# Substitutions in a minibinder against a Spirulina response regulator

The target is a response regulator from Spirulina, or possibly one domain of it.

Target sequence: MKRRILLIDDDADVRSVVKLCLEMSQDWFVQAASSGMEGCAIAAHHPFDAILLDVMMPDLDGIATLERLRQQPQTQTVPVIFLTAKDPTEYEVFQGYDVQGVLSKLIEPLQFAAQVATLLDWPL

Starting binder sequence: SEDEELLRQLRRHKRKLREMLEDGSTGSPEVLAFLEAARRELIPQGKNLTPEARKEWEEVRALIEEAIEQARRKQQ

Co-folded model of the target and the binder:
Amino acid sequence: MKRRILLIDDDADVRSVVKLCLEMSQDWFVQAASSGMEGCAIAAHHPFDAILLDVMMPDLDGIATLERLRQQPQTQTVPVIFLTAKDPTEYEVFQGYDVQGVLSKLIEPLQFAAQVATLLDWPL
Amino acid sequence: SEDEELLRQLRRHKRKLREMLEDGSTGSPEVLAFLEAARRELIPQGKNLTPEARKEWEEVRALIEEAIEQARRKQQ
Repeated sequence: MKRRILLIDDDADVRSVVKLCLEMSQDWFVQAASSGMEGCAIAAHHPFDAILLDVMMPDLDGIATLERLRQQPQTQTVPVIFLTAKDPTEYEVFQGYDVQGVLSKLIEPLQFAAQVATLLDWPL
Repeated sequence: SEDEELLRQLRRHKRKLREMLEDGSTGSPEVLAFLEAARRELIPQGKNLTPEARKEWEEVRALIEEAIEQARRKQQ
């Protein structure tokens, strides 16, 4: 039984690397979307166990994307983790949003899936 | 057990690195940076391993070095 993760990030190289990090460490299925609008559309038609969401996107940013996801019936309760290029000491700006946590895009590749699982309370 | 989980992860890393090398999917600067970070992260994991886990760890390490070399050639 594979976990299904939606990754929403507008950078094609980041999408490839994050997908590789997750799938290299865990038997998870990762589907990627290149924008908040595409991510919302995909998530409206396919179930996901979690969403990794880039905060800094040019068209529909991550906060606006989160708001849309919470208005869609199929994704209202799906856990979301924000991805950011910011230093962890700057995560306080994301306090109060309906997310399970925040992770840096400055990834420790072999630990990244474990960090995701910890935030989601998933067994490894 | 913890030993079985480590072996499972090392074997999965080995399989995925081989797929990456075979597909040639090492061509971006971001993938090279990922591989270099993975190499750095892997080194401390090489402590206190059972003989079976050490064999797998050595193979994963070798595959990462090969993938880095392939990626660097594509940067030229």

All structures and binding outcomes here are predictions from a modelled interface, not measurements.

## Design 1: A38L+K74A

Binder A38, in helix 2, rests against target P109 and L110, while binder K74, in helix 3, makes no lasting contact. With A38L+K74A, the model finds binding more likely, and this becomes the best design so far.

L38 meets the same loop residues and probably covers their nonpolar surfaces more fully, although K74A may contribute. Elsewhere, binder K16 gains a salt bridge to target E23, and binder R12 shifts its hydrogen bonding to the backbone of target S25.

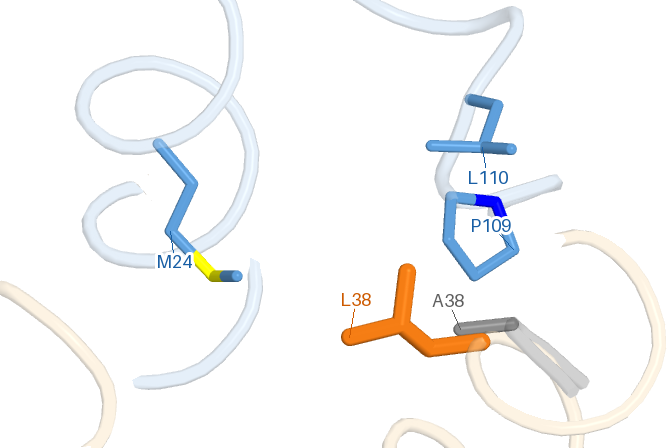
A38L beside target M24, P109 and L110, with the old side chain gray, the new one orange and target residues blue. Each close-up shows one of several predicted models, with close polar atoms joined by dashes; only those that persist from model to model count as bonds in the text.

## Design 2: H13Y+K16L

In binder helix 1, H13 and K16 both touch target M24, and the lysine also pairs with target E23. H13Y+K16L is less likely to bind, by the model, and is not kept.

No reliable pose emerges. Leucine cannot form the salt bridge, a plausible cost, but the bulkier tyrosine could also be responsible.

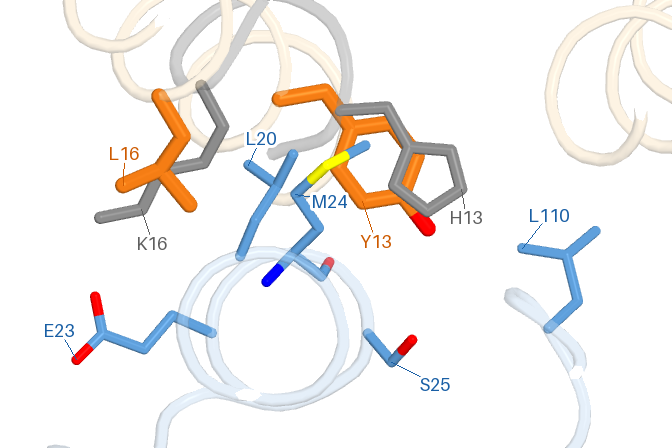
H13Y+K16L near target L20, E23 and M24.

## Design 3: L38A+Q70R

L38A restores alanine opposite target P109 and L110, and Q70R changes a helix 3 residue outside the interface. The model rates the pair less likely to bind than the best design so far.

The binder's placement is uncertain. Since K74A is still present and Q70 had no steady contact, the result suggests that L38 supplied the earlier gain. The leucine stays.

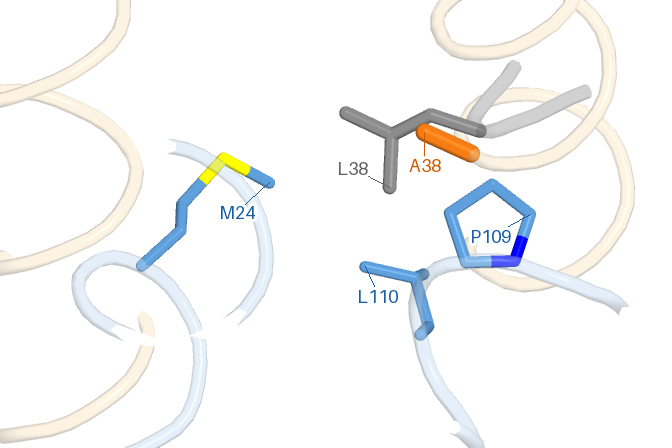
L38A opposite target M24, P109 and L110.

## Design 4: H13Q+E41Q

Glutamine replaces binder H13, which touches target M24, and binder E41, which hydrogen-bonds to the backbone of target L110 but lies near the target's negatively charged E108. By the model, this design is more likely to bind, and both substitutions carry forward.

Q13 still touches target M24. Q41 keeps the backbone bond and also hydrogen-bonds to target E108 and Q111. Exchanging a repelled carboxylate for a neutral amide that can donate hydrogen bonds is the likely benefit, though its effect is not separated from that of H13Q.

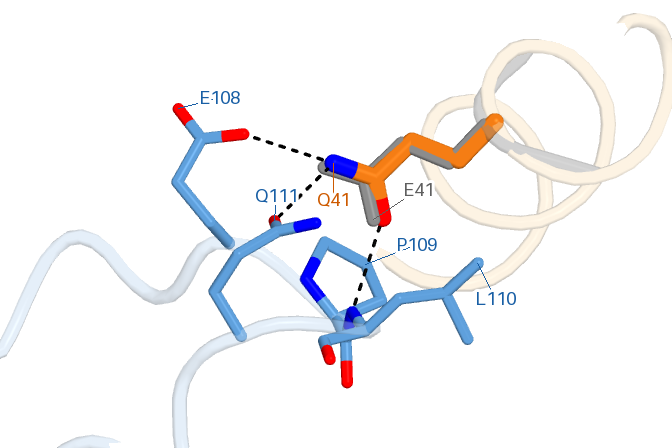
E41Q beside target E108, P109, L110 and Q111.

## Design 5: R12H+L38N

Binder R12 lies along target M24, S25 and Q26, and binder L38 now contacts target M24, P109 and L110. R12H+L38N makes binding far less likely in the model and is dropped.

H12 finds backbone hydrogen bonds at target E23 and Q26, but N38 retains only target P109. Binder Q41 also loses its bonds to target E108 and L110. A polar amide probably suits this nonpolar patch poorly, and losing arginine may add to the cost.

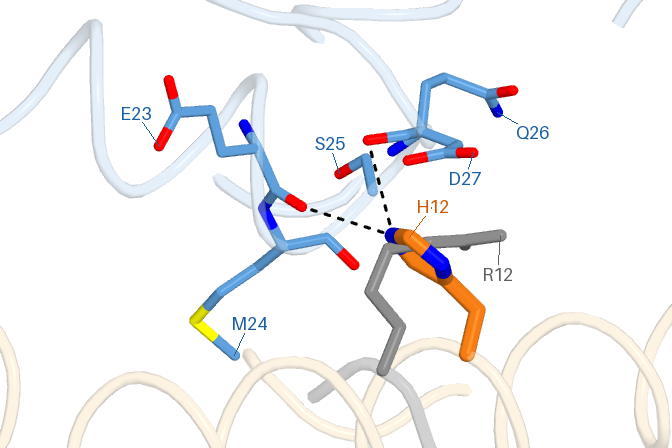
R12H alongside target residues E23 through D27.

## Design 6: Q13M+L38A

Q13M+L38A alters two binder neighbours of target M24, of which the leucine also reaches target P109 and L110. The resulting design is predicted to be far less likely to bind and is set aside.

There is no dependable pose to inspect. The outcome agrees with Design 3 in suggesting that alanine is too small here, but the methionine's share is unknown.

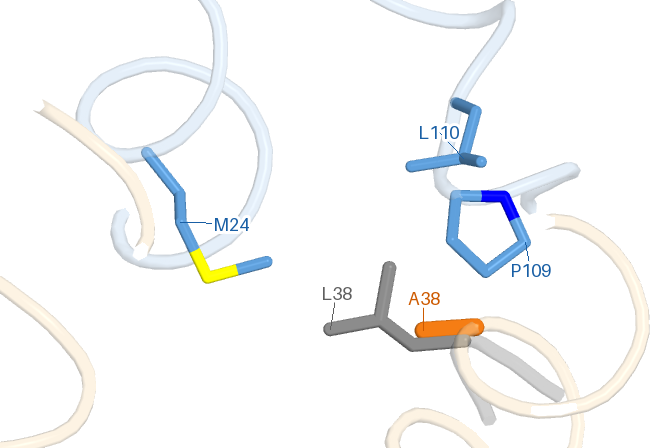
L38A with target M24, P109 and L110.

## Design 7: E30H+F34Y+A37T

These substitutions run along binder helix 2, where E30 faces target D13, F34 lies against target V17, L20, C21 and P109, and A37 touches that same proline. The model judges the combination less likely to bind, so it is not retained.

H30 hydrogen-bonds to target D13, and Y34 and T37 keep their predecessors' partners. Binder L38, however, loses its target contacts. The larger side chains at 34 and 37 may hold the leucine away, outweighing the new polar bonds.

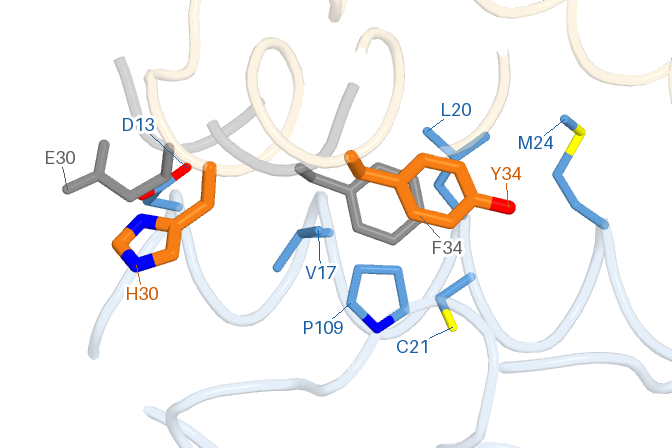
E30H+F34Y with target D13, V17, L20, C21 and P109.

## Design 8: E30A+V31T+Q41L

Binder E30 sits by target D13, binder V31 grazes target V17, and binder Q41 hydrogen-bonds to target E108, L110 and Q111. After E30A+V31T+Q41L, modelled binding is far less likely, and none of the three is kept.

The model cannot place the binder with confidence. Leucine lacks glutamine's hydrogen-bonding group, which offers one explanation, without clearing the other substitutions.

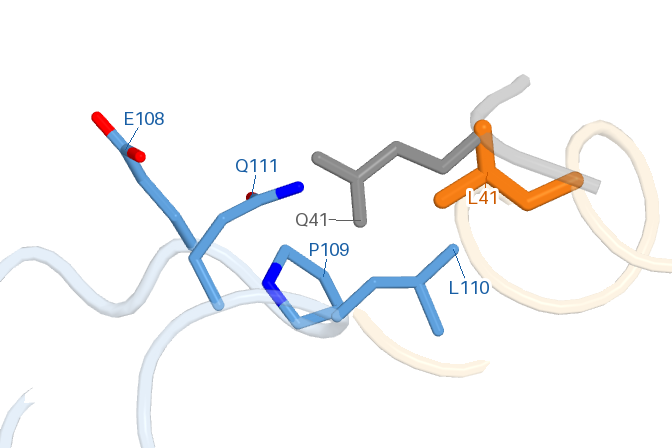
Q41L beside target residues E108 through Q111.

## Design 9: R12Q+F34V+L38W

This design shortens binder R12, which bonds to the backbone of target S25, and redistributes bulk between binder F34 and L38, which share target P109. It is far less likely to bind, by the model, and is discarded.

V34 no longer reaches target V17. W38 meets target L20 and M24 but leaves P109 and L110, while binder Q12 bonds to the backbone of target E23. Hydrophobicity alone seems insufficient: where the bulk sits probably matters too.

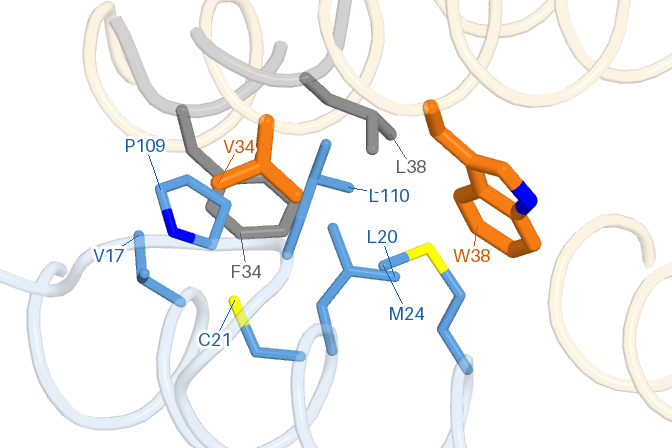
F34V+L38W against target V17, L20, M24, P109 and L110.

## Design 10: R12N+Q13F

Binder R12 spans target M24 to Q26, and binder Q13 touches only the methionine. With R12N+Q13F, the model makes binding far less likely, leaving the best design so far unchanged.

F13 spreads over target M24, S25 and L110, whereas N12 keeps only target M24 and has no backbone hydrogen bond. The added packing may fail to repay the loss of arginine, or the ring may itself fit poorly.

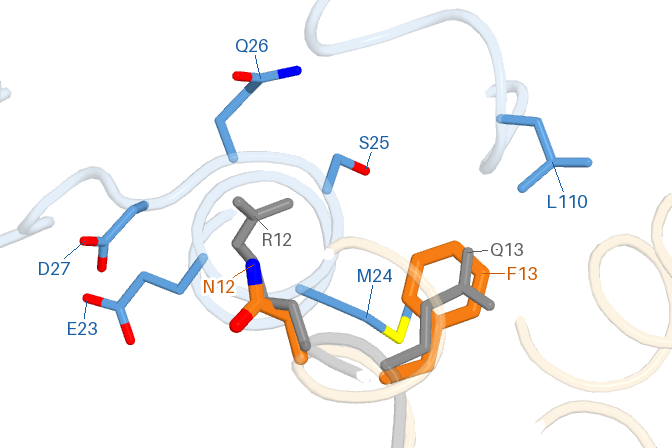
R12N+Q13F near target M24, S25, Q26 and L110.

## Design 11: K16R+F34L

K16R changes the binder's salt-bridge partner for target E23, and F34L removes the ring lying on target V17, L20, C21 and P109. Together they are far less likely to bind in the model, and neither is adopted.

No trustworthy pose shows why. Charge and hydrophobicity are conserved, so side-chain shape may matter at either site.

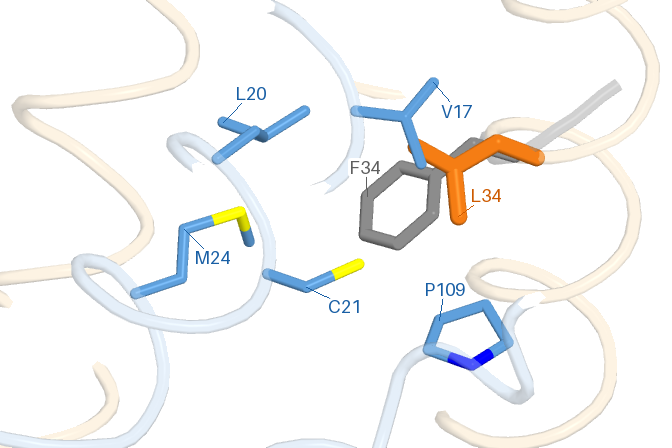
F34L with target V17, L20, C21 and P109.

## Design 12: R12P+K16R

Binder R12 and K16 hold helix 1 to the target's S25 backbone and E23 side chain, respectively. The model finds R12P+K16R far less likely to bind, and it is rejected.

The new contacts are unresolved. Proline lacks both arginine's reach and the backbone NH that supports a helix, so it plausibly disrupts this region.

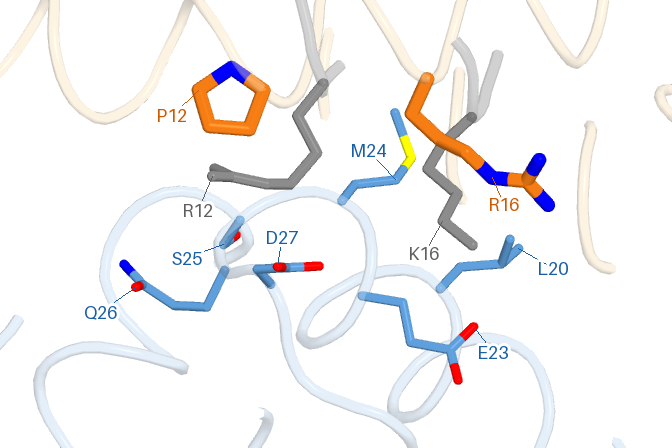
R12P+K16R near target E23, M24, S25 and Q26.

## Design 13: S28V+L38V+Q41M

S28, in a binder loop, touches target D13, while binder L38 and Q41 engage the target loop around L110. By the model, S28V+L38V+Q41M leaves binding far less likely, and the earlier residues stay.

The pose is uncertain. Valine is shorter than leucine and less suited to helices, and methionine cannot reproduce the amide's hydrogen bonds. Either could hurt, as could losing the serine.

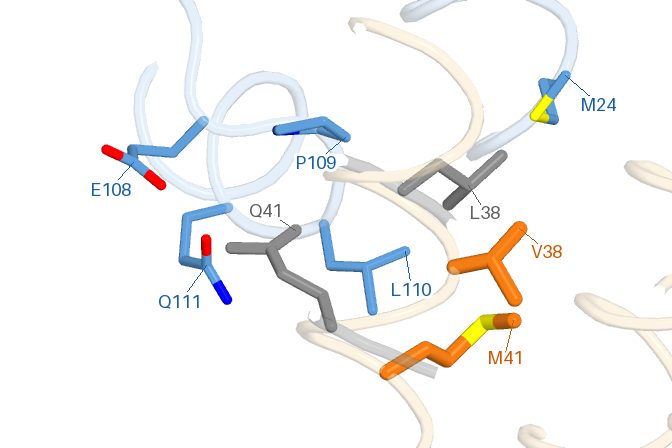
L38V+Q41M, laid onto the earlier design's pose, with target M24 and E108 through Q111.

## Design 14: R12P+K16A

Proline again replaces binder R12 beside target S25, now with alanine replacing the lysine paired with target E23. This design is also predicted far less likely to bind and goes no further.

It yields no convincing pose. Alanine cannot form the salt bridge, but the similar outcome in Design 12, which retained a positive charge there, points to proline as a shared liability.

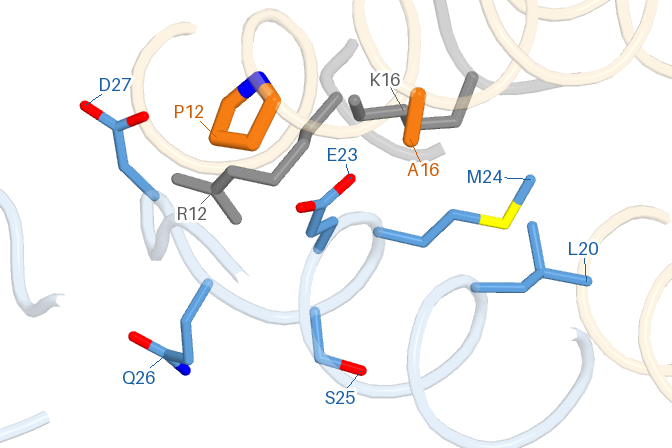
R12P+K16A near target E23, M24, S25 and Q26.

## Design 15: R12Q+F34M

R12Q+F34M replaces the arginine bonded to target S25 and the ring lying between target V17 and P109. Binding becomes far less likely, according to the model, so binder R12 and F34 remain.

New contacts cannot be assigned reliably. Glutamine's shorter reach and methionine's lack of a broad, rigid face are both possible causes.

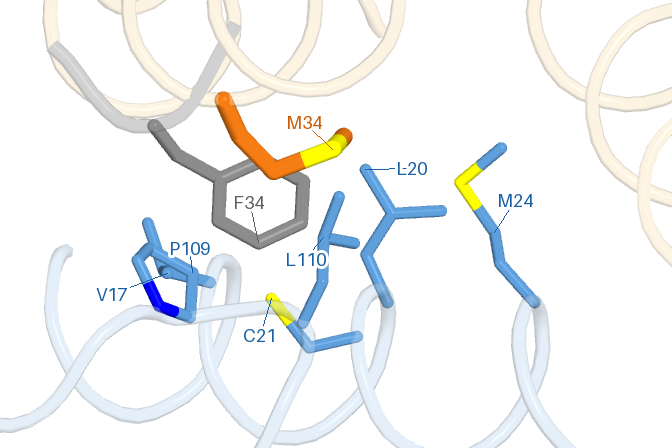
F34M among target V17, L20, C21 and P109.

## Design 16: E30I

Binder E30 touches target D13, bringing two negative charges together. With E30I alone, the design is more likely to bind, by the model, and becomes the best design so far.

I30 keeps the contact without the charge, so relief of repulsion is the likely reason. The gain comes even though binder L17 loses contact with target M24. Designs 7 and 8 also removed this charge, but their other substitutions may have masked any benefit.

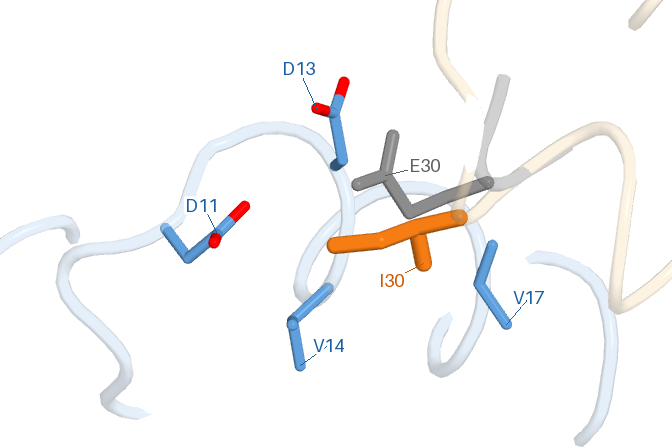
E30I beside target D11, D13, V14 and V17.

## Design 17: L42V+P44A+R61F

Binder L42 and P44, in helix 2, and R61, in helix 3, have no persistent target contacts at this stage. The model rates L42V+P44A+R61F more likely to bind, and all three carry forward.

The new residues make no steady target contact either, so their contacts do not explain the gain. Replacing a helical proline might steady the fold, but no design tests this separately.

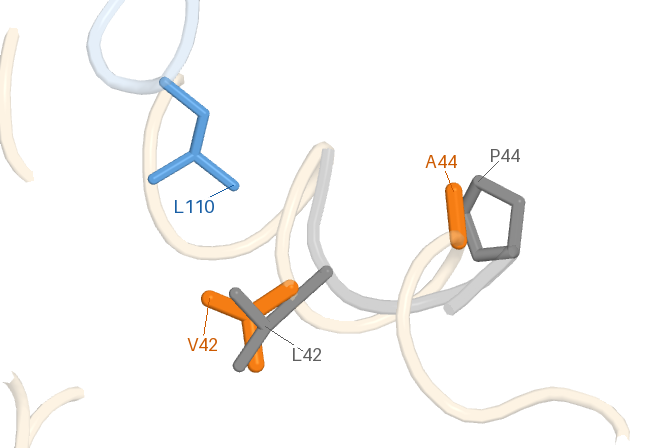
L42V+P44A with target L110.

## Design 18: R12Y+A37G

Binder R12 now touches target E23, M24 and Q26 and bonds to the S25 backbone, while binder A37 rests on target P109. R12Y+A37G is far less likely to bind in the model and is not kept.

Y12 retains only target M24, G37 scarcely reaches target P109, and binder T26 loses a hydrogen bond to target D13. Both helices probably lose some grip, and glycine may also loosen helix 2.

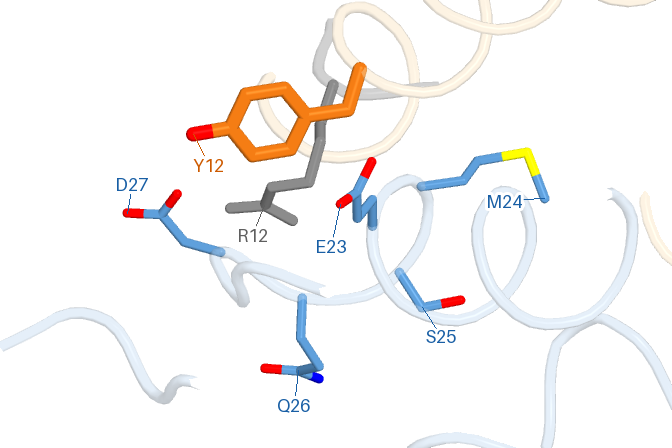
R12Y alongside target residues E23 through D27.

## Design 19: Q9T+A53Q

Binder Q9, in helix 1, only brushes target M24, and binder A53, in helix 3, lies outside the interface. By the model, Q9T+A53Q is about as likely to bind as the best design so far, which stays in place.

T9 and Q53 are just as peripheral, consistent with the unchanged outcome.

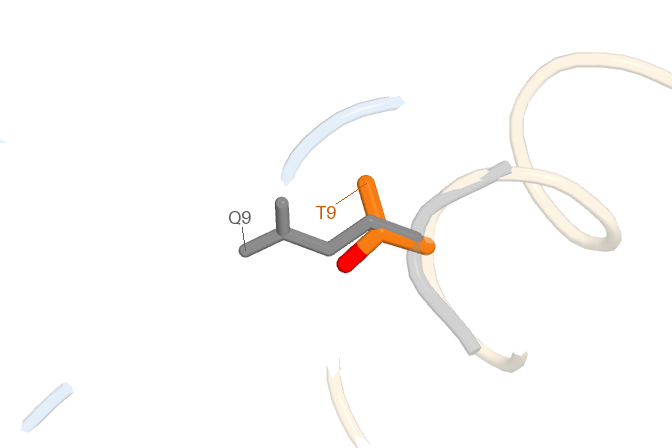
Q9T, with no target residue close enough to be drawn.

## The best design and what the target wants

Design 17 is the best overall, carrying H13Q+E30I+A38L+E41Q+L42V+P44A+R61F+K74A. The model finds it far more likely to bind than the starting binder and predicts its interface with confidence.

Final binder sequence: SEDEELLRQLRRQKRKLREMLEDGSTGSPIVLAFLEALRRQVIAQGKNLTPEARKEWEEVFALIEEAIEQARRAQQ

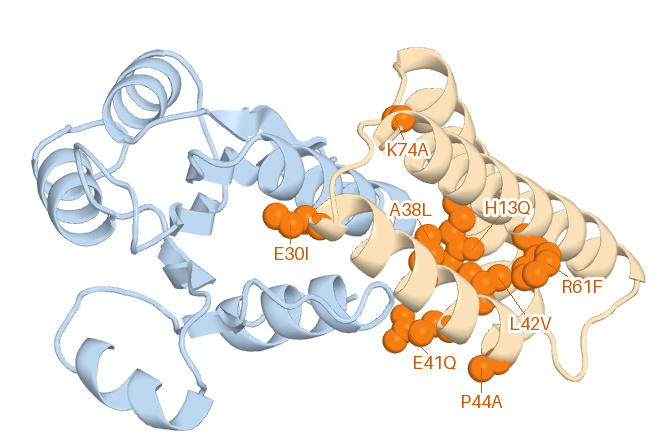
The whole final complex, with the target pale blue, the binder pale orange and side chains that differ from the start as orange spheres.

The predictions favor a closely fitted nonpolar centre on binder helix 2: phenylalanine at 34 against target V17, L20, C21 and P109, alanine at 37 against the proline, and leucine at 38 across target M24, P109 and L110. Binder M20 adds packing on target L20.

On either side, they favor uncharged residues facing the target's acids: isoleucine at 30 beside target D13, and glutamine at 41 near target E108, where it can hydrogen-bond to target L110 and Q111. Binder T26 and S28 supply hydrogen bonds to target D13. On helix 1, they favor arginine at 12 to reach the target backbone, glutamine at 13 against target M24, and lysine at 16 to pair with target E23.

The predictions discourage acidic side chains at binder positions 30 and 41, nonpolar ones at 41, proline in the contact helices, and replacements for R12, K16, F34 or L38, even conservative ones. Apart from E30I, these preferences are inferred from substitutions made in combination.